Engineer: The target is a DUF47 family protein from Marinifilaceae: MIKYPLFYRMRIAEYLTFTARVYSLITNAATDSVTLEPFKSRIEKSKGRLEESGKKVNTQLLTVNVTECDSRRDQAMIAFATFAEACSKRLNPVVSEAGKAILNEIESYGSGITRRPMLEESAILTALFAKIKNSPFLSGCLQNMLGEPWLEELEKAEQEFTEAVEARGNAKLDRNEEIGGEMCKEIRKEFETFFKYLDVMCDLNTDAAYGKLVREINIVSEETNALLLQRAGRSAKDVVEEISAGE
The starting binder is: SPKKVSLEELLKLSQDEVIEVARKYLPEDNIKRVMSTFGDDDIVLKVTVHMLVNSRIEELRELEKQ

Predicted structure:
């Protein structure tokens, strides 16, 4: 008797992993006397549709928004650095010392901050903002050069960039789960038909290859179920912690 | 000696015609199980009949040699 994985608990990732493992077993078990081809082809097609559905989320419009936010952030960074440099050349020594200090801090992260990978730039800017805010010396320098509006504009541009990246990521996850949910139902039906076929063949056909394949699939199903129950245990722990915190 | 049945030929037949082929070699209880399990899946029904019938034909060939 074939053992089913807990399909109702499986997400796209578990379906893809389970499918890859079972597909390998099918490929290794097929012989002239053991016809598995309609199931092998159906499962491969359903897996390909599941993988492709994950790629069909339209990230192009959200990517344009991320790119626009990155450009605005780059402009704000250049503006702040240019202002600090201009301040560093003032005749007023309070202002020129402040501009030099802020400019030196910017340059301590290396040249070409705006040409770095987008997330590396975010990490650098986060560190810069924290350093200026937590250093009484640099905070005072910022005040002495009247730099607060310039830094605030850059902080807002970084916040808008971070929000755009999160919106793209969240839309991709939501769309993948919706489309993937329908494809998961499709591939589940293919497995259910295949498993019924294997049970019929084990009962009515004497070829030992069917029994061997069933035992191999049962191992995959049992291992899959163990991982799914482990995840459910972590979710139950999270709920208990949330209830305790709500007191 | 009974000849094995081609899957390609079975796939060209209607389900009713495939079941008539099955009745030549398989017990009615086995045919009822196949129909109840796979009646909604034309390809799987025909593949199942093909495998069971050809297994039975091979059995009959071995009996003729003894």
């Amino acid at each position: 008797m074939i053992k089913y994985p807990l399909f109702y608990r499986m997400r796209i990732a578990e379906y893809l992993t389970f499918t890859a493992r079972v597909y390998s077993l099918i490929t290794n078990a097929a012989t002239d006397s053991v016809t598995l081809e309609p199931f092998k082809s159906r499962i491969e097609k359903s897996k390909g549709r599941l993988e492709e559905s994950g790629k069909k989320v339209n990230t192009q419009l959200l990517t344009v928004n991320v790119t626009e936010c990155d450009s605005r952030r780059d402009q704000a960074m250049i503006a702040f650095a240019t202002f600090a440099e201009a301040c560093s050349k003032r005749l007023n020594p309070v202002v020129s010392e402040a501009g030099k200090a802020i400019l030196n801090e910017i340059e301590s992260y290396g040249s070409g901050i705006t040409r770095r990978p987008m997330l590396e730039e975010s990490a650098i800017l986060t560190a810069l903002f924290a350093k200026i805010k937590n250093s009484p010396f640099l905070s005072g320098c910022l005040q002495n050069m009247l730099g607060e509006p310039w830094l605030e504009e850059l902080e807002k541009a970084e916040q808008e960039f971070t929000e755009a990246v999160e919106a793209r990521g969240n839309a991709k996850l939501d769309r993948n789960e919706e489309i993937g949910g329908e494809m998961c139902k499709e591939i589940r039906k293919e497995f259910e038909t295949f498993f019924k076929y294997l049970d019929v063949m084990c009962d009515l056909n004497t070829d030992a290859a069917y029994g061997k394949l069933v035992r191999e699939i049962n191992i995959v199903s049992e291992e899959t179920n163990a991982l799914l129950l482990q995840r459910a245990g972590r979710s139950a722990k999270d709920v208990v912690e949330e209830i305790s915190a709500g007191e | 000696s009974p000849k094995k049945v081609s899957l390609e030929e079975l796939l060209k037949l209607s389900q009713d015609e495939v079941i008539e082929v099955a009745r030549k070699y398989l017990p009615e209880d086995n045919i009822k199980r196949v129909m109840s399990t796979f009646g909604d899946d034309d390809i799987v029904l025909k593949v199942t009949v093909h495998m069971l019938v050809n297994s039975r034909i091979e059995e009959l060939r071995e009996l003729e040699k003894q």

Analyst: Every structure and binding outcome here is computed rather than measured.

Engineer: In the first trial, does the binder change Phe38Trp + Ile43Trp + Ser55Gly reduce binding?

Analyst: Yes, predicted binding falls sharply. The binder's Phe38 originally rests against target Lys196, Tyr197 and Val200, Ile43 against target Pro38, and Ser55 grazes target Asn205. The variant has no reliable placement. Two bulky tryptophans may crowd the interface, but the changes can't be separated.

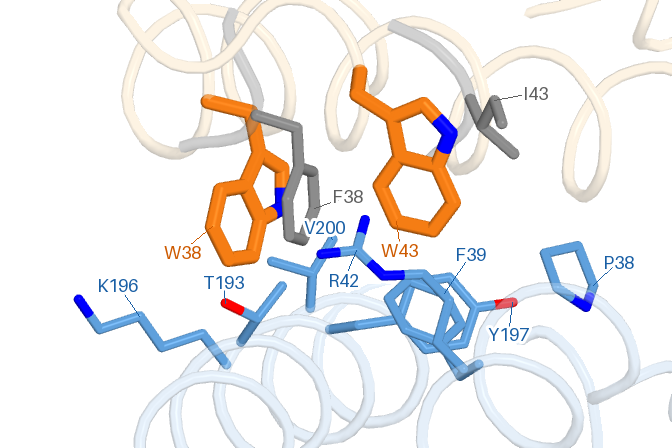
Phe38Trp + Ile43Trp near target Pro38, Lys196, Tyr197 and Val200, with old side chains gray, new ones orange and target residues blue. Throughout, dashed lines are the polar contacts of just the one model drawn; a bond that most other predictions lack is treated as absent in the text.

Engineer: Does Arg33Tyr + Phe38Tyr + Leu52Val do anything to binding?

Analyst: Yes, it greatly weakens predicted binding, leaving the pose uncertain. In the template, our best design so far, Arg33 forms a salt bridge with target Asp203, and Leu52 lies against target Met201 and Leu204. Tyrosine can't supply that positive charge, which may contribute.

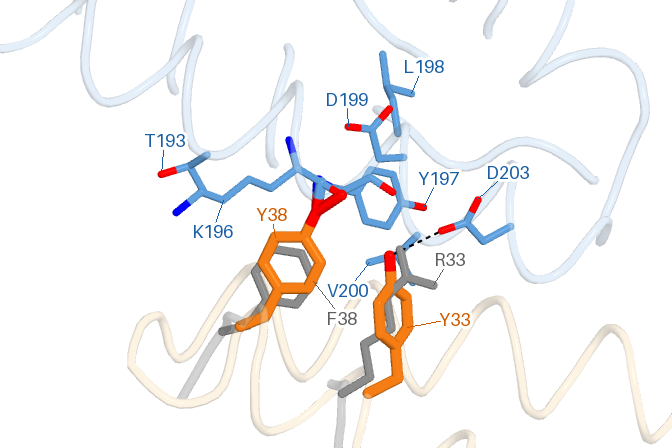
Arg33Tyr + Phe38Tyr near target Tyr197, Val200 and Asp203.

Engineer: So if I introduce Phe38Glu + Ile43Val + Val47Tyr, does binding go down?

Analyst: Yes, it's predicted to drop. Glu38 keeps none of the ring's stable contacts, plausibly because a carboxylate suits that largely nonpolar surface poorly. Val43 and Tyr47 leave target Pro38, the former brushing Arg42 and the latter meeting Phe39. The binder's Asp41 also loses its salt bridge to target Arg42.

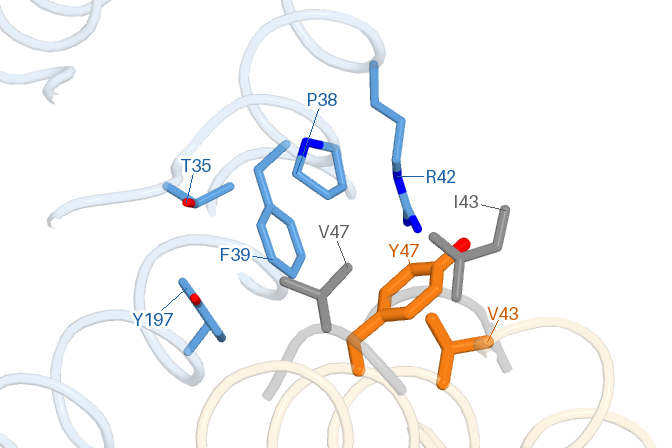
Ile43Val + Val47Tyr near target Pro38, Phe39 and Arg42.

Engineer: Does Phe38Met + Asp41Met reduce binding?

Analyst: Yes, heavily, in the prediction. Met38 keeps only target Val200, so being hydrophobic may not be enough without a broad ring. Met41, in a binder loop, trades the Arg42 salt bridge for glancing contact with target Thr193 and Lys196. Either loss could matter.

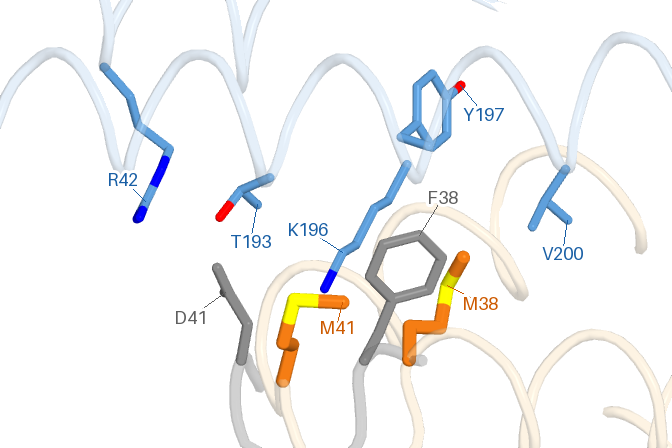
Phe38Met + Asp41Met near target Arg42, Lys196, Tyr197 and Val200.

Engineer: Does Lys24Gln + Thr48Ser do anything to binding?

Analyst: Yes, it strengthens predicted binding, and this becomes the template. Binder position 24, in helix 2, has no lasting target contact either way. In helix 4, Thr48 presses on target Tyr197, whereas Ser48 only skims it and Met201. Meanwhile, binder Val47 gains target Tyr197 and Leu52 gains Asn205. Losing a methyl may let the helix settle, though Gln24 could contribute indirectly.

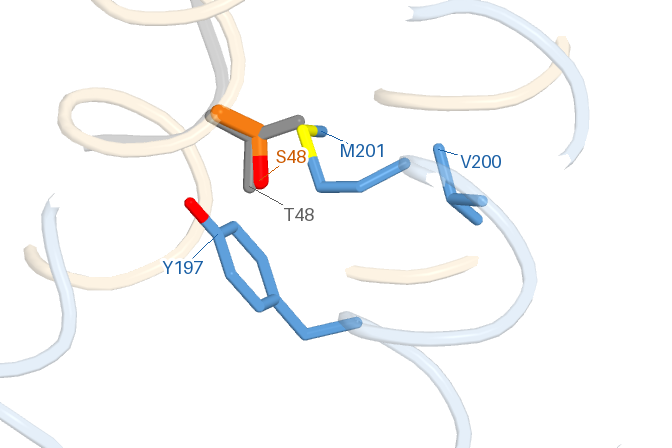
Thr48Ser near target Tyr197, Val200 and Met201.

Engineer: So if I introduce Leu7Phe + Arg33Gln, does binding go down?

Analyst: Yes, the modelled binding drops. Leu7 hardly reaches target Thr35, while Phe7 leans on Pro38. Neutral Gln33 touches target Leu204 but gives up Val200 and the Asp203 salt bridge, and binder Thr37 loses target Lys196. Those losses probably outweigh the added packing.

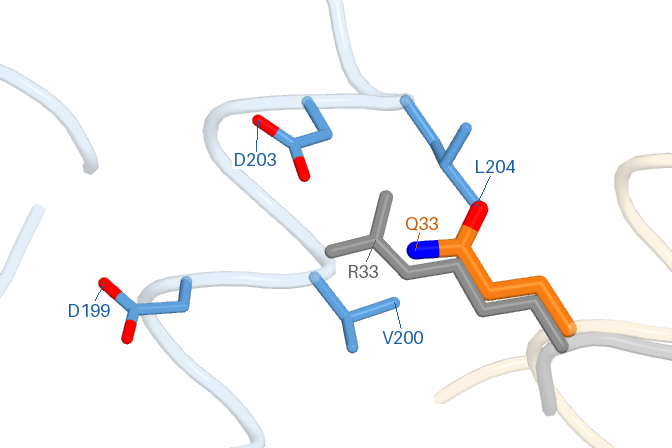
Arg33Gln near target Val200, Asp203 and Leu204.

Engineer: Does Arg33Met + Phe38Asp + Ser55Asn reduce binding?

Analyst: Yes, a steep fall is predicted, with no dependable pose. This removes the charge facing target Asp203, makes the ring position acidic and replaces Ser55, which in this template hydrogen-bonds to target Asn205. Any of them could be responsible.

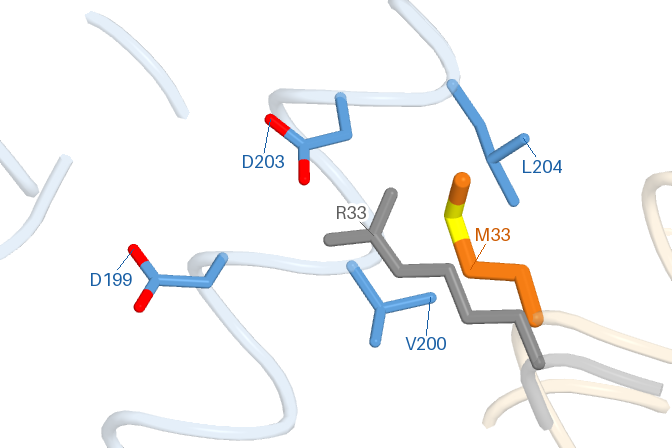
Arg33Met near target Val200, Asp203 and Leu204.

Engineer: Does Arg33Glu + Leu52Val + Glu59Asn do anything to binding?

Analyst: Yes, it's expected to weaken it. Glu33 puts a negative charge beside target Asp203, probably turning attraction into repulsion. Val52 keeps target Met201 and Leu204 while exchanging Asn205 for Thr206, and Asn59 loses Glu59's faint contact with Thr206.

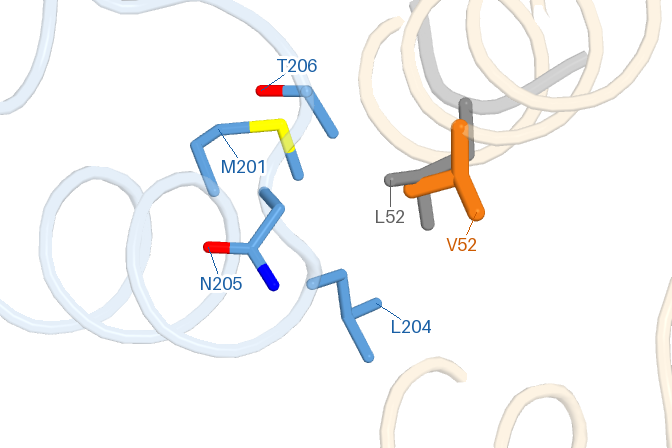
Leu52Val near target Met201, Leu204, Asn205 and Thr206.

Engineer: So if I introduce Val44Asp + Ser48Ile + Ser55Thr, does binding go down?

Analyst: Yes, predicted binding plunges, and the binder can't be placed with confidence. Val44 sits against target Phe39 and Thr193, where burying a charge could be costly. Isoleucine adds bulk by target Tyr197, and threonine might disturb the hydrogen bond to Asn205.

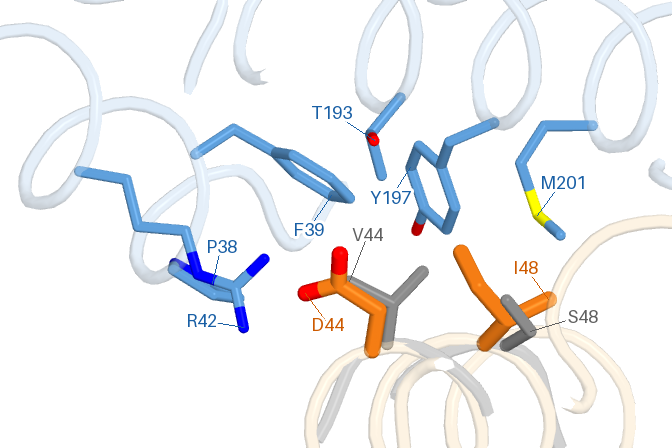
Val44Asp + Ser48Ile, laid onto the template's pose, near target Phe39, Thr193 and Tyr197.

Engineer: Does Asn30Glu + Val44Ile + Glu59Asp reduce binding?

Analyst: Yes, markedly, as modelled. Binder position 30 still touches target Leu204, and position 59 still grazes Thr206. Ile44 keeps target Phe39 but swaps Thr193 for Arg42. Such modest shifts don't explain so large a fall.

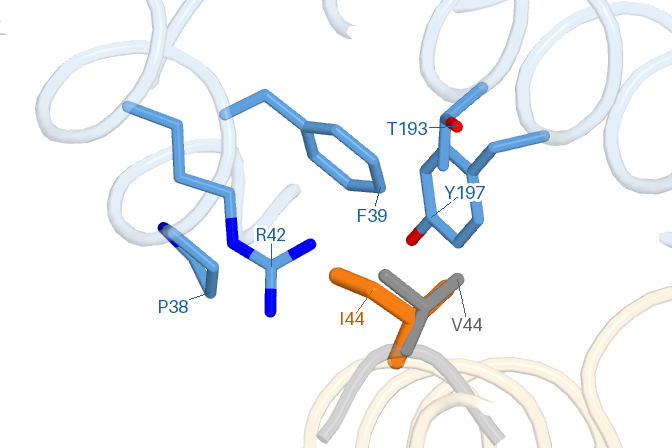
Val44Ile near target Phe39, Arg42 and Thr193.

Engineer: Does Asn30Ala + Phe38Gln + Val44Met do anything to binding?

Analyst: Yes, predicted binding is much weaker, and no trustworthy pose emerges. Alanine offers target Leu204 less surface, glutamine removes the ring beside Tyr197, and methionine needs more room by Phe39. Each might play a part.

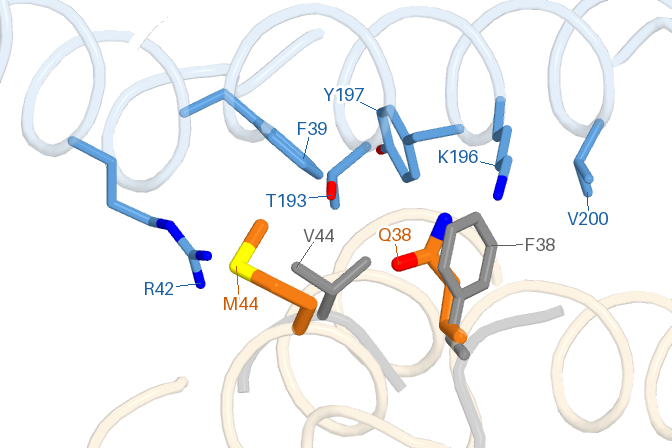
Phe38Gln + Val44Met near target Phe39, Tyr197 and Val200.

Engineer: So if I introduce Val44Ala + Met51Gln + Leu52Ala, does binding go down?

Analyst: No, it's predicted to go up, making this the new template. Met51 simply rests on target Val34 and Thr35. Gln51 hydrogen-bonds to the target backbone at Ser33 and Thr35 and to Tyr210, while nestling against Val34, Met201 and Thr206. Its amide can both donate and accept hydrogen bonds, which suits exposed loop backbone.

Ala44 keeps only target Phe39, and Ala52 just brushes Leu204 and Thr206. Yet binder Thr37, Phe38 and Val47 gain target Val200, Thr193 and Phe39, respectively. Smaller side chains may allow a closer fit, but the credit belongs to the set.

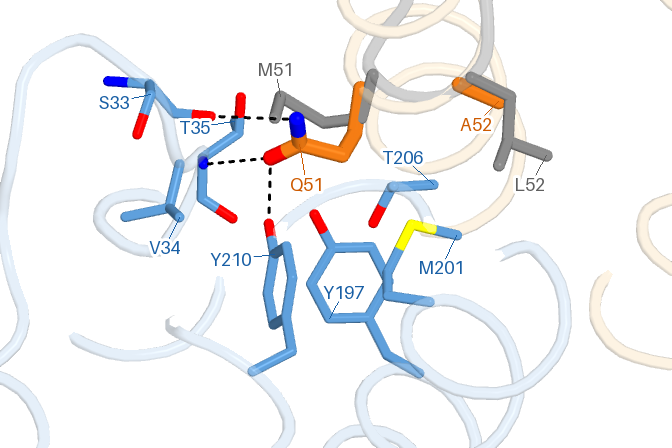
Met51Gln + Leu52Ala near target Ser33, Thr35, Met201 and Tyr210.

Engineer: Does Lys32Arg + Ile43Val reduce binding?

Analyst: No, predicted binding holds, and the template stays. Neither residue at binder position 32 engages the target consistently. Ile43 now only skims target Pro38 and Arg42, and Val43 skims Arg42, so little seems at stake in these conservative swaps.

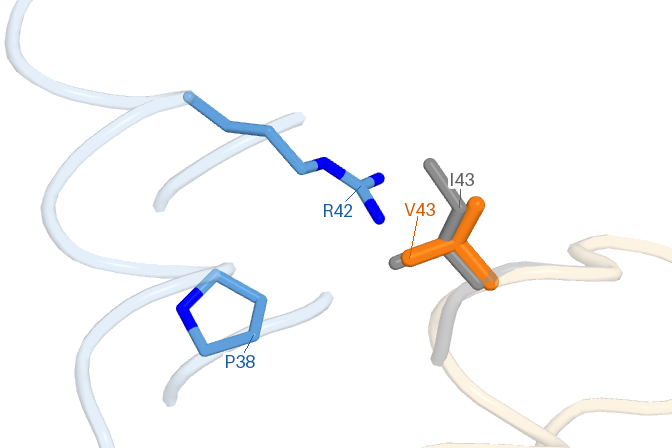
Ile43Val near target Pro38 and Arg42.

Engineer: Does Asn30Tyr + Ile43Asp do anything to binding?

Analyst: Yes, it weakens it considerably in the prediction. Tyr30 keeps target Leu204, and Asp43 even gains a salt bridge to Arg42. However, binder Thr37 and Phe38 lose target Val200, and Val47 loses Phe39. An exposed ion pair apparently can't compensate for that packing.

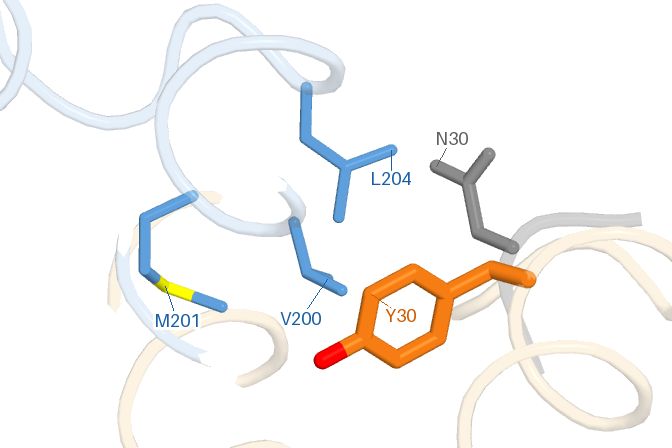
Asn30Tyr near target Val200, Met201 and Leu204.

Engineer: So if I introduce Gln51Ile + Ser55Thr, does binding go down?

Analyst: Yes, computed binding drops steeply. Ile51 touches target Thr35, Met201 and Thr206 but makes none of glutamine's hydrogen bonds. Thr55 stays against target Thr206, yet loses the hydrogen bond Ser55 now makes to its backbone. Binder Val47 also slips off target Pro38 and Phe39. This end of the site seems to need polar partners.

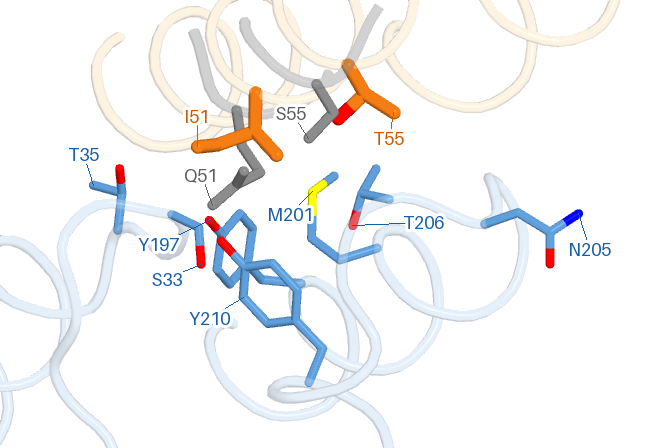
Gln51Ile + Ser55Thr near target Ser33, Thr35, Thr206 and Tyr210.

Engineer: Does Asn30Pro + Phe38Tyr reduce binding?

Analyst: Yes, a large loss is predicted. Tyr38 adds hydrogen bonds to the target backbone at Lys196 and Tyr197 but loses Thr193. Binder His50 and Gln51 lose packing on target Thr35 and Thr206, respectively. Pro30 still meets target Leu204, though proline may strain helix 3, so the hydroxyl can't be blamed alone.

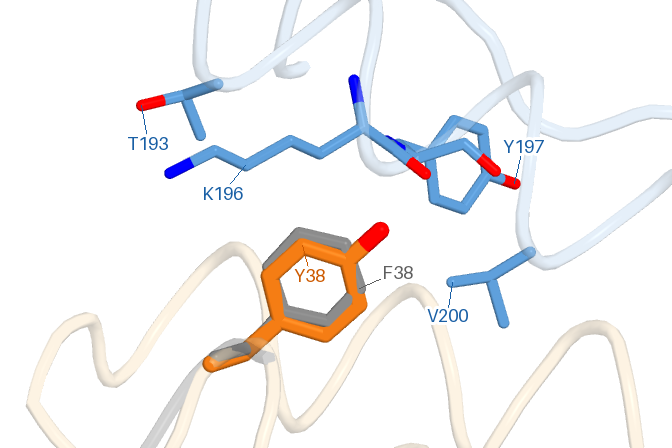
Phe38Tyr near target Thr193, Lys196, Tyr197 and Val200.

Engineer: Which design is best overall?

Analyst: It carries Lys24Gln + Val44Ala + Thr48Ser + Met51Gln + Leu52Ala, with a confidently modelled interface and far better predicted binding than the start: SPKKVSLEELLKLSQDEVIEVARQYLPEDNIKRVMSTFGDDDIALKVSVHQAVNSRIEELRELEKQ

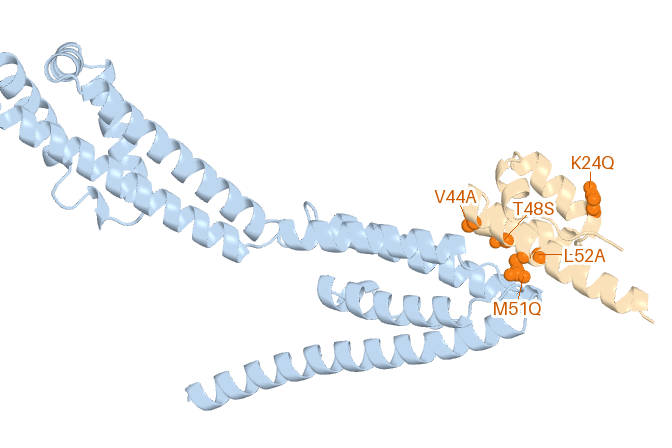
The final complex, with the target pale blue, the binder pale orange and side chains differing from the start as orange spheres.

Engineer: What does this target want from a binder?

Analyst: The predictions favor Phe38 against target Thr193, Lys196, Tyr197 and Val200, flanked by two salt bridges: binder Arg33 to target Asp203, and binder Asp41 to target Arg42. Along helix 4, they favor nonpolar Val47 against target Pro38 and Phe39, and small residues at 44, 48 and 52. Hydrogen bonds secure the target's loops, from binder His50 to Thr35, Gln51 to Ser33, Thr35 and Tyr210, and Ser55 to Thr206.

They disfavor replacing the binder's Phe38, Arg33 or Asn30, adding bulk or charge at 44, and losing the hydrogen bonds at 51 and 55. Since every trial combines changes, these preferences remain inferences.